# Changing a minibinder against a DUF2019 domain

The target was a DUF2019 domain-containing protein from Myxococcota: MEQLEELAEKFAHHTAEQTDAIFRGDARTGNRHAKQRIATFKKLRAHGNAGRDALAMLLTHPRMDVRGMAAVYLLRYRTAEAKAVLLEIAKGEGLAAFEASEALKRWEEGTWALDPAEDAAGQPEAPRTAPPSKRSRPRTEHAASDRRRGSKRDKPGG

The starting design was a 64-residue minibinder: DDDDDDDDEEFEDELLAELADLPEPLRKFLKKMLAKDKGSAKRARQIVKALKNWLQWFYKLFRQ

The site was a largely helical surface of the target. At one end lay Ile22, Phe23, Leu95 and Phe98, bordered by loops carrying Gly25, Glu93 and Gly94. At the other lay Val72, Glu102, Arg106, Trp112 and Leu114. The binder's third helix ran between them, while its second helix met the Phe23 end.

All structures and outcomes here were computed, and none has been tested experimentally. Each variant was built on, and compared with, the best design so far, called the template.

## 1. Leu26Phe and Ala50Gln

Leu26, in the binder's second helix, rested on target Leu95 and Phe98. Ala50, in the third, sat against target Ile22, Gly25 and Ala27. The prediction was that Leu26Phe with Ala50Gln may make the binder less potent than the template. No reliable binding arrangement emerged. Both changes added bulk, so crowding was plausible at either position.

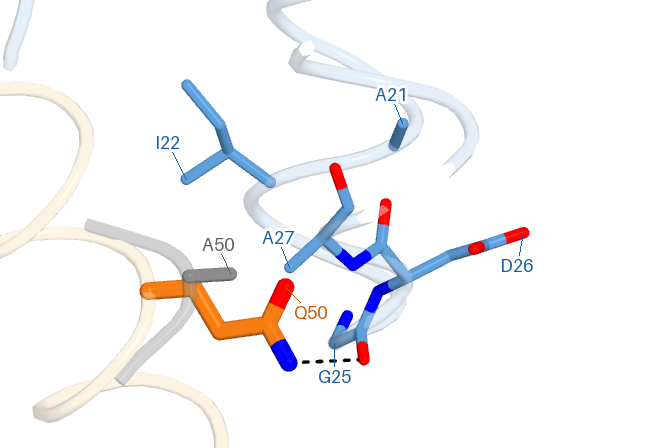
Ala50Gln near target Ile22, Gly25 and Ala27, with the old side chain gray, the new one orange and target residues blue. The close-ups each come from a single predicted structure, whose polar contacts are dashed; the text counts only contacts that most of the models share.

## 2. Phe29Ser and Phe62Lys

Binder Phe29 lay against target Phe23, Glu93 and Gly94, while Phe62, at the end of the third helix, met target Glu102, Ala103, Arg106 and Trp112. Bearing Phe29Ser and Phe62Lys, the binder was predicted to bind far less strongly. Its placement became uncertain. Stripping an aromatic ring from each end of the interface probably cost nonpolar packing, and the lysine may also have been repelled by target Arg106.

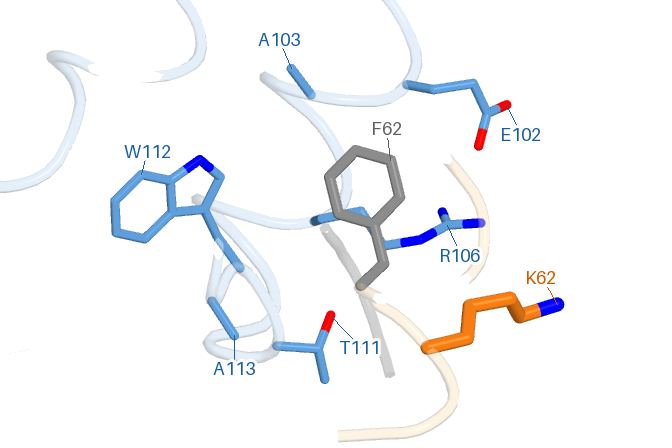
Phe62Lys beside target Glu102, Ala103, Arg106 and Trp112.

## 3. Phe29Leu and Gln46Ile

Here the binder's Phe29, on target Phe23, Glu93 and Gly94, was changed along with Gln46, a third-helix residue touching target Gly25. Carrying Phe29Leu and Gln46Ile, the binder was expected to bind worse than the template.

Leu29 kept target Phe23 and Gly94 and traded Glu93 for Leu95, while Ile46 stayed on Gly25. Nearby, binder Leu26, Ile47 and Ala50 lost target Leu95, Phe23 and Ile22, respectively. The hydrophobic cluster seemed to have loosened, though either change could have been responsible.

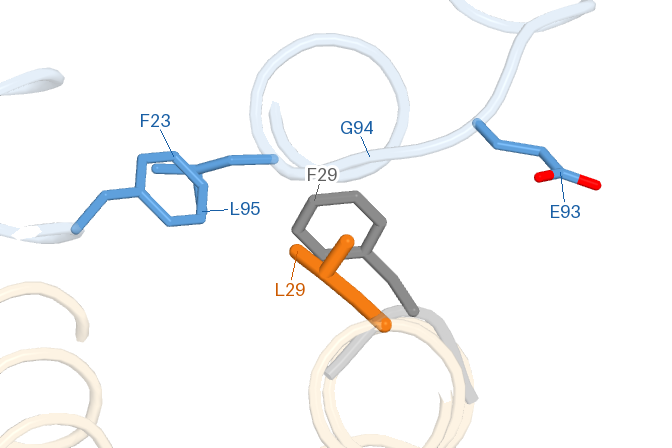
Phe29Leu among target Phe23, Glu93, Gly94 and Leu95.

## 4. Phe62Tyr

Phe62Tyr added a hydroxyl to the binder ring that lay against target Glu102, Ala103, Arg106 and Trp112. Predicted binding was essentially unaffected. The tyrosine retained target Ala103, Arg106 and Trp112, left Glu102, reached Val72 and hydrogen-bonded to Glu99. A new hydrogen bond need not bring a net gain, since its partners must first give up their bonds to water. The template kept Phe62.

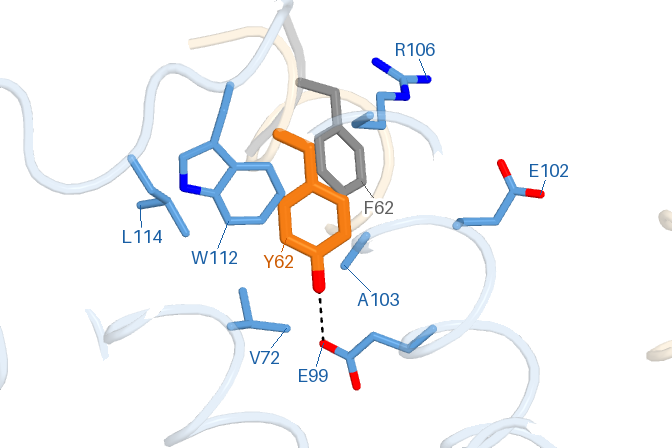
Phe62Tyr with target Val72, Glu99, Ala103, Arg106 and Trp112.

## 5. Phe29Leu and Ala50Asp

Phe29Leu again replaced the binder ring beside target Phe23, now paired with Ala50Asp at the position facing target Ile22, Gly25 and Ala27. In the prediction, the pair made the binder less potent, and its position on the target was unresolved. Aspartate is costly to bury and a poorer helix former than alanine, but its effect could not be separated from the loss of the ring.

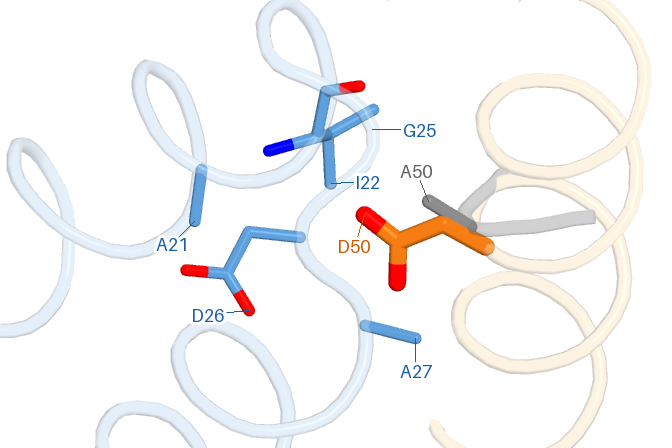
Ala50Asp near target Ile22, Gly25, Asp26 and Ala27.

## 6. Phe29Ala and Gln64His

Phe29Ala cut the binder side chain on target Phe23, Glu93 and Gly94 back to a methyl group. Gln64His altered the binder's last residue, which only grazed target Ala113. With these substitutions, the binder was computed to bind less strongly, and no dependable complex was found. The lost ring was the likelier cause, given how little Gln64 touched, although the histidine was not tried alone.

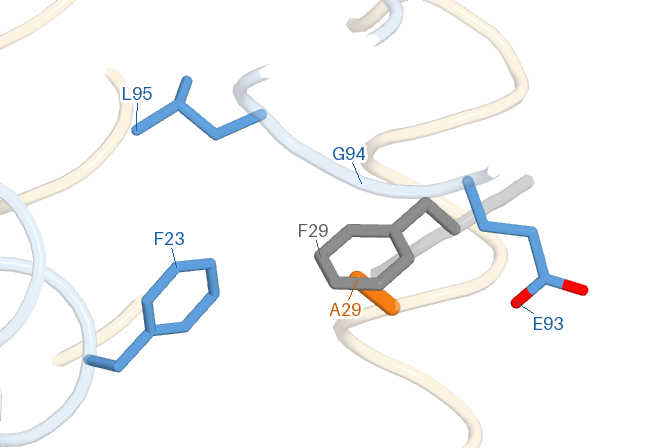
Phe29Ala near target Phe23, Glu93, Gly94 and Leu95.

## 7. Ile47Trp

Ile47, in the binder's third helix, packed against target Phe23. Carrying Ile47Trp, the binder was predicted to bind worse than the template. The tryptophan hydrogen-bonded to the backbone of target Phe23 and lay along Arg24 and Gly25. It had apparently exchanged a compact hydrophobic fit for a place on the rim of the site, and the hydrogen bond did not make up the difference.

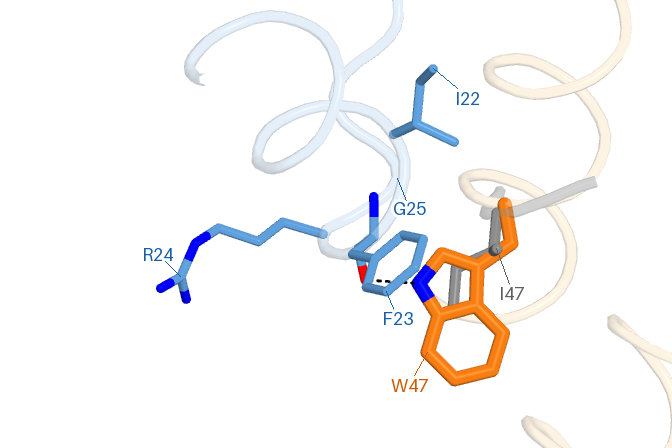
Ile47Trp beside target Phe23, Arg24 and Gly25.

## 8. Phe29Ala and Leu51Glu

Phe29Ala, removing the binder ring next to target Phe23, was combined with Leu51Glu in the third helix, where the leucine touched target Ile22 and Leu95. Predicted binding suffered severely, and the binder could not be placed reliably. The loss was larger than when Phe29Ala accompanied Gln64His, suggesting an added penalty for putting a carboxylate against hydrophobic side chains.

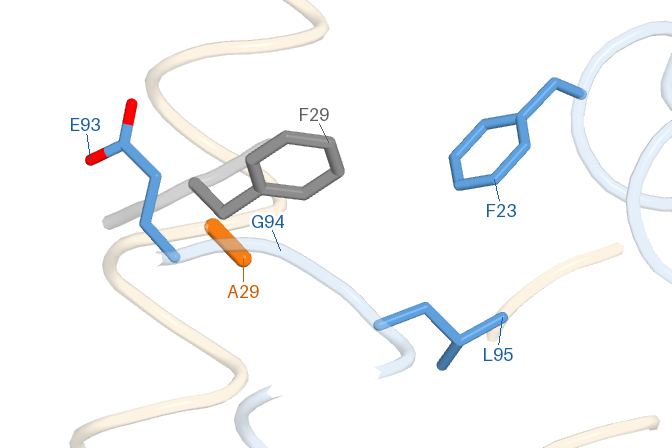
Phe29Ala near target Phe23, Glu93, Gly94 and Leu95, with the variant superposed on the template's pose.

## 9. Met33Ile and Ala50Lys

Met33, in the binder's second helix, leaned on target Phe23, and Ala50 sat close to target Ile22, Gly25 and Ala27. The calculation suggested that Met33Ile with Ala50Lys may leave the binder far less potent. It gave no trustworthy docking. A long, charged lysine could be hard to fit where a methyl group had been, and branched isoleucine may have lacked methionine's reach.

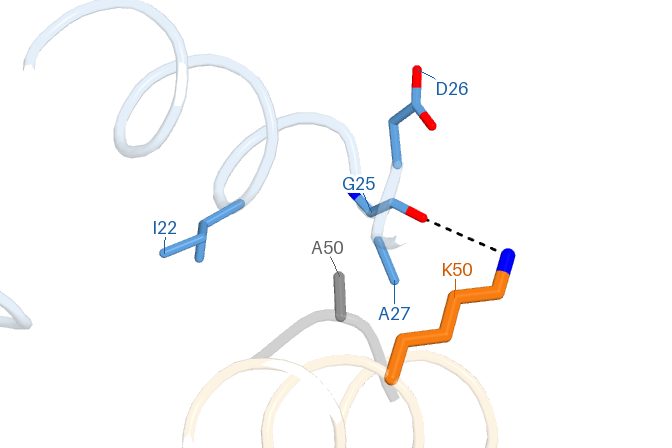
Ala50Lys near target Ile22, Gly25, Asp26 and Ala27.

## 10. Ala50Asn and Leu61Phe

Ala50Asn put an amide at the binder position facing target Ile22, Gly25 and Ala27. Leu61Phe enlarged a third-helix residue that touched target Val72 and Leu114 and shared a backbone hydrogen bond with the latter. Bearing both, the binder was expected to bind less strongly.

Asn50 hydrogen-bonded to the backbone of target Gly25 but lost Ile22. Phe61 met target Ile38, Met69, Tyr73 and Leu114, giving up Val72 and the backbone bond. Binder Phe58 gained target Phe98, while binder Trp57 lost target Lys35. Either larger side chain may have shifted the helix.

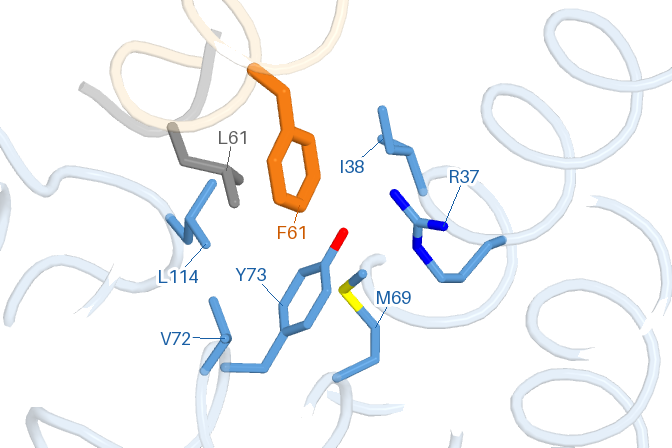
Leu61Phe among target Ile38, Met69, Val72, Tyr73 and Leu114.

## 11. Lys32Glu

Lys32, in the binder's second helix, formed a salt bridge with target Glu93. With Lys32Glu, the binder was modelled as binding worse than the template. The new glutamate sat close to target Glu93, probably turning attraction into repulsion. Binder Lys28 took over the salt bridge and binder Phe58 reached target Phe98, but these gains did not compensate.

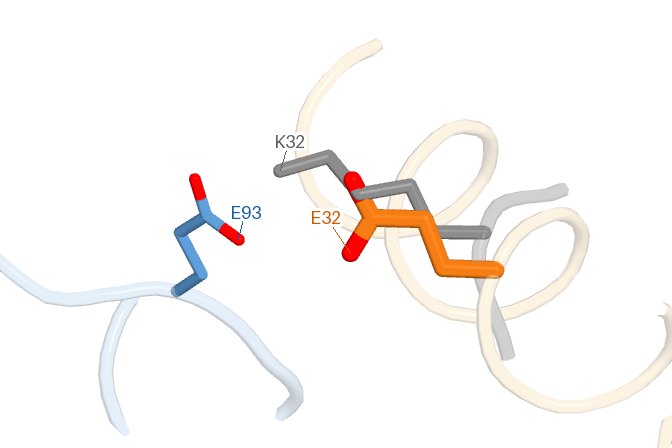
Lys32Glu beside target Glu93.

## 12. Phe29Lys

Phe29Lys, on its own, replaced the binder ring lying on target Phe23, Glu93 and Gly94 with a flexible, charged chain. Computed binding suffered. The lysine merely brushed target Gly92 and Gly94, with no salt bridge to Glu93. Together with the serine, leucine and alanine variants, this suggested that the position needed a broad aromatic face against target Phe23.

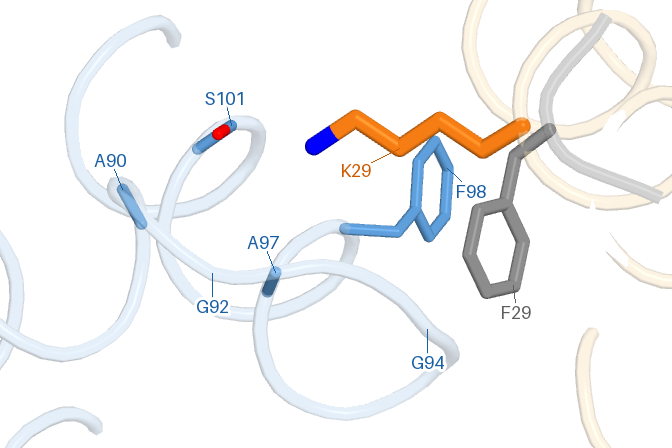
Phe29Lys near target Gly92, Gly94 and Phe98, with the old binder superposed on the new pose.

## 13. Gln46Arg

Binder Gln46 touched target Gly25 at the edge of the site. The prediction was that Gln46Arg may make the binder more potent than the template. Arginine kept the same contact and formed no salt bridge, while farther along the helix Trp54 gained target Met69. The local contacts did not explain the improvement. This variant became the template.

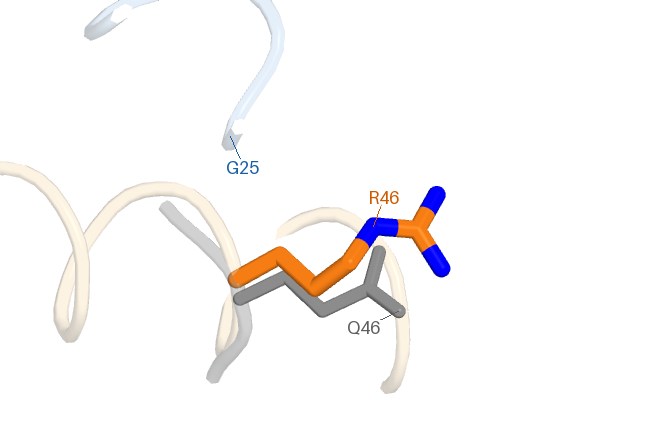
Gln46Arg beside target Gly25.

## 14. Asp7Asn and Phe62Ile

Asp7, in the binder's acidic N-terminal tail, had no lasting contact with the target. Phe62 now rested on target Ala103, Arg106 and Trp112. Bearing Asp7Asn and Phe62Ile, the binder was predicted to bind more strongly, and both changes were carried forward.

Asn7 also stayed clear of the target. Ile62 kept target Arg106 and Trp112 and made a backbone hydrogen bond with Ala113. Binder Leu51 gained target Phe23, Tyr59 hydrogen-bonded to target Glu102, and Leu61 reached target Ile38, although binder Trp54 and Trp57 lost target Met69 and Ile38, respectively. A smaller hydrophobic residue may have let the helix end settle closer, but a contribution from the tail could not be excluded.

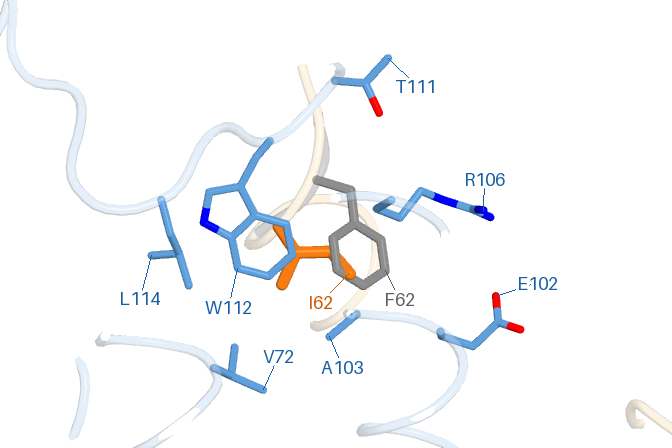
Phe62Ile near target Ala103, Arg106 and Trp112.

## 15. Leu61Val

In the new template, binder Leu61 lay against target Ile38, Tyr73 and Leu114. Carrying Leu61Val, the binder was computed to bind worse. Valine kept the same partners, but binder Ile47 lost target Gly25, Tyr59 lost target Phe98, and Trp57 traded target Ala34 for Ile38. The shorter, β-branched side chain may have seated the helix less well. Since the phenylalanine variant had also fallen short, leucine seemed a good size here.

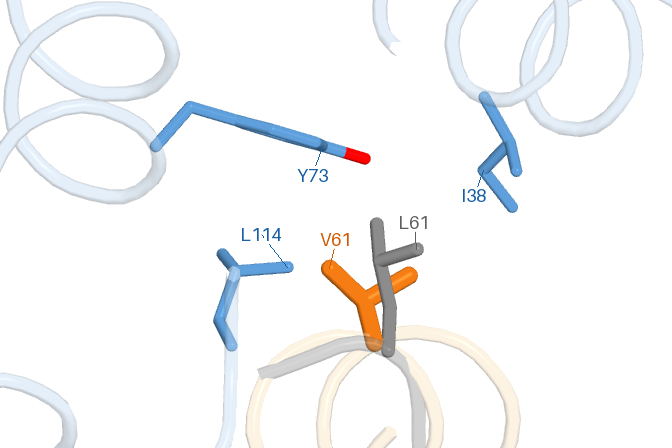
Leu61Val with target Ile38, Tyr73 and Leu114, showing the old binder superposed on the new pose.

## 16. Arg63Asp

Arg63, just past the binder's third helix, lay against target Arg106, bringing like charges together. With Arg63Asp, predicted binding was about unchanged. The aspartate formed a salt bridge with target Arg106, and binder Trp57 regained target Ile38. An ion pair near a flexible chain end may be worth little when water competes for it. The template kept Arg63.

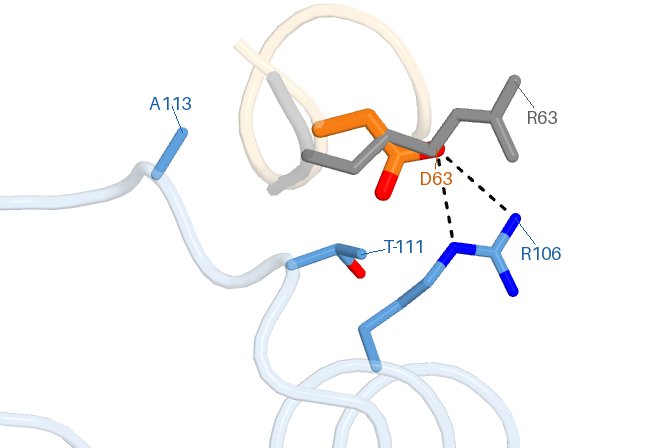
Arg63Asp beside target Arg106, Thr111 and Ala113.

## 17. Leu51Gln and Arg63Tyr

Binder Leu51 now touched target Phe23 and Leu95, and Arg63 remained against target Arg106. In the prediction, Leu51Gln with Arg63Tyr made the binder less potent.

Gln51 sat among target Ile22, Phe23 and Leu95, while Tyr63 met target Arg106 and Thr111. Binder Trp54 and Trp57 gained target Glu99 and Ile38, respectively, and Tyr59 lost target Phe98. A polar amide in hydrophobic surroundings was a plausible liability, echoing the earlier glutamate, though the tyrosine might have contributed.

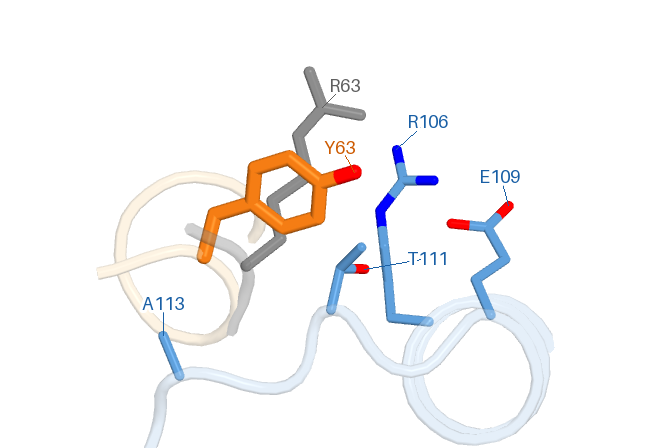
Arg63Tyr near target Arg106, Thr111 and Ala113.

## 18. Leu51Phe and Arg63Gln

Leu51Phe enlarged the binder side chain on target Phe23 and Leu95, and Arg63Gln removed the positive charge beside target Arg106. Bearing these substitutions, the binder was expected to bind more strongly, and both were kept.

Phe51 touched target Ile22, Phe23 and Leu95, and Gln63 stayed on target Arg106. Binder Trp57 lost target Ala34, and Tyr59 lost target Phe98. Glutamine at position 51 had reached the same partners, so the ring's nonpolar bulk probably mattered more than contact alone. Relieving the repulsion at position 63 may have helped, although aspartate had done so without benefit, and neither change was tried separately.

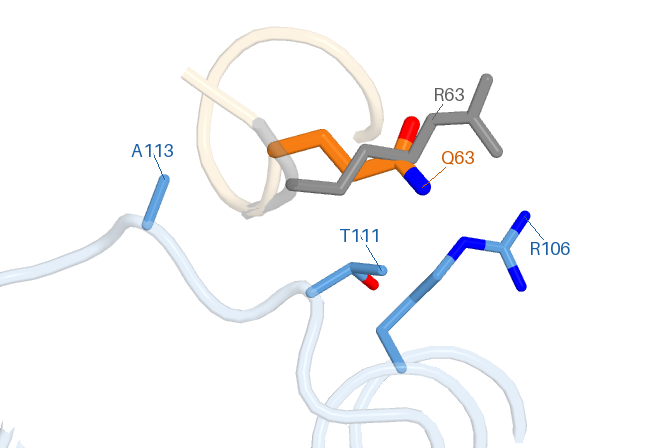
Arg63Gln beside target Arg106, Thr111 and Ala113.

## The final design and what the target favors

The best design carried Asp7Asn, Gln46Arg, Leu51Phe, Phe62Ile and Arg63Gln. It was predicted to bind far better than the starting design, with a confidently modelled interface.

Its sequence was: DDDDDDNDEEFEDELLAELADLPEPLRKFLKKMLAKDKGSAKRARRIVKAFKNWLQWFYKLIQQ

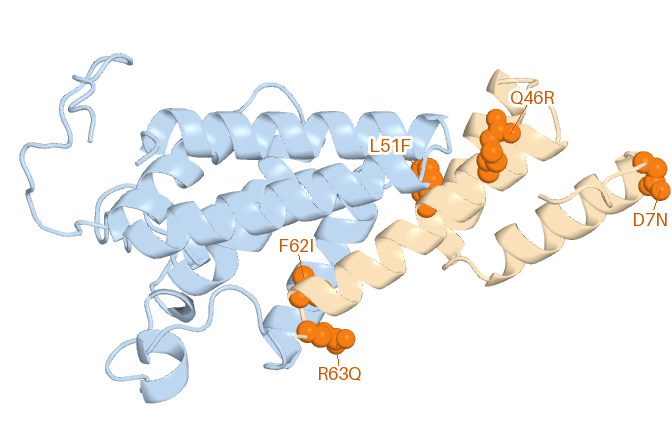
The final complex, with the target pale blue, the binder pale orange and the side chains that differ from the start as orange spheres.

The predictions favored nonpolar coverage of target Ile22, Phe23 and Leu95, with phenylalanine at binder positions 29 and 51 and compact isoleucine at 47. Alanine appeared to suit position 50, although its replacements all came paired with other changes. Position 32 favored a positive charge opposite target Glu93. Arginine was preferred at 46 for unclear reasons, having no steady target contact in the final model.

Binder Trp54, Trp57 and Phe58 spanned the middle of the site and Tyr59 hydrogen-bonded to target Glu102, but none was varied. At the far end, the predictions favored leucine at 61 against target Ile38, Tyr73 and Leu114, and a largely hydrophobic residue at 62 against target Arg106 and Trp112, with isoleucine in the best design. Position 63 tolerated either charge and ended as glutamine.

The predictions argued against losing the ring at 29, enlarging 47 or 50, placing polar groups at 51, putting an acid opposite target Glu93, and resizing 61. A new hydrogen bond or salt bridge was not in itself a sign of better predicted binding.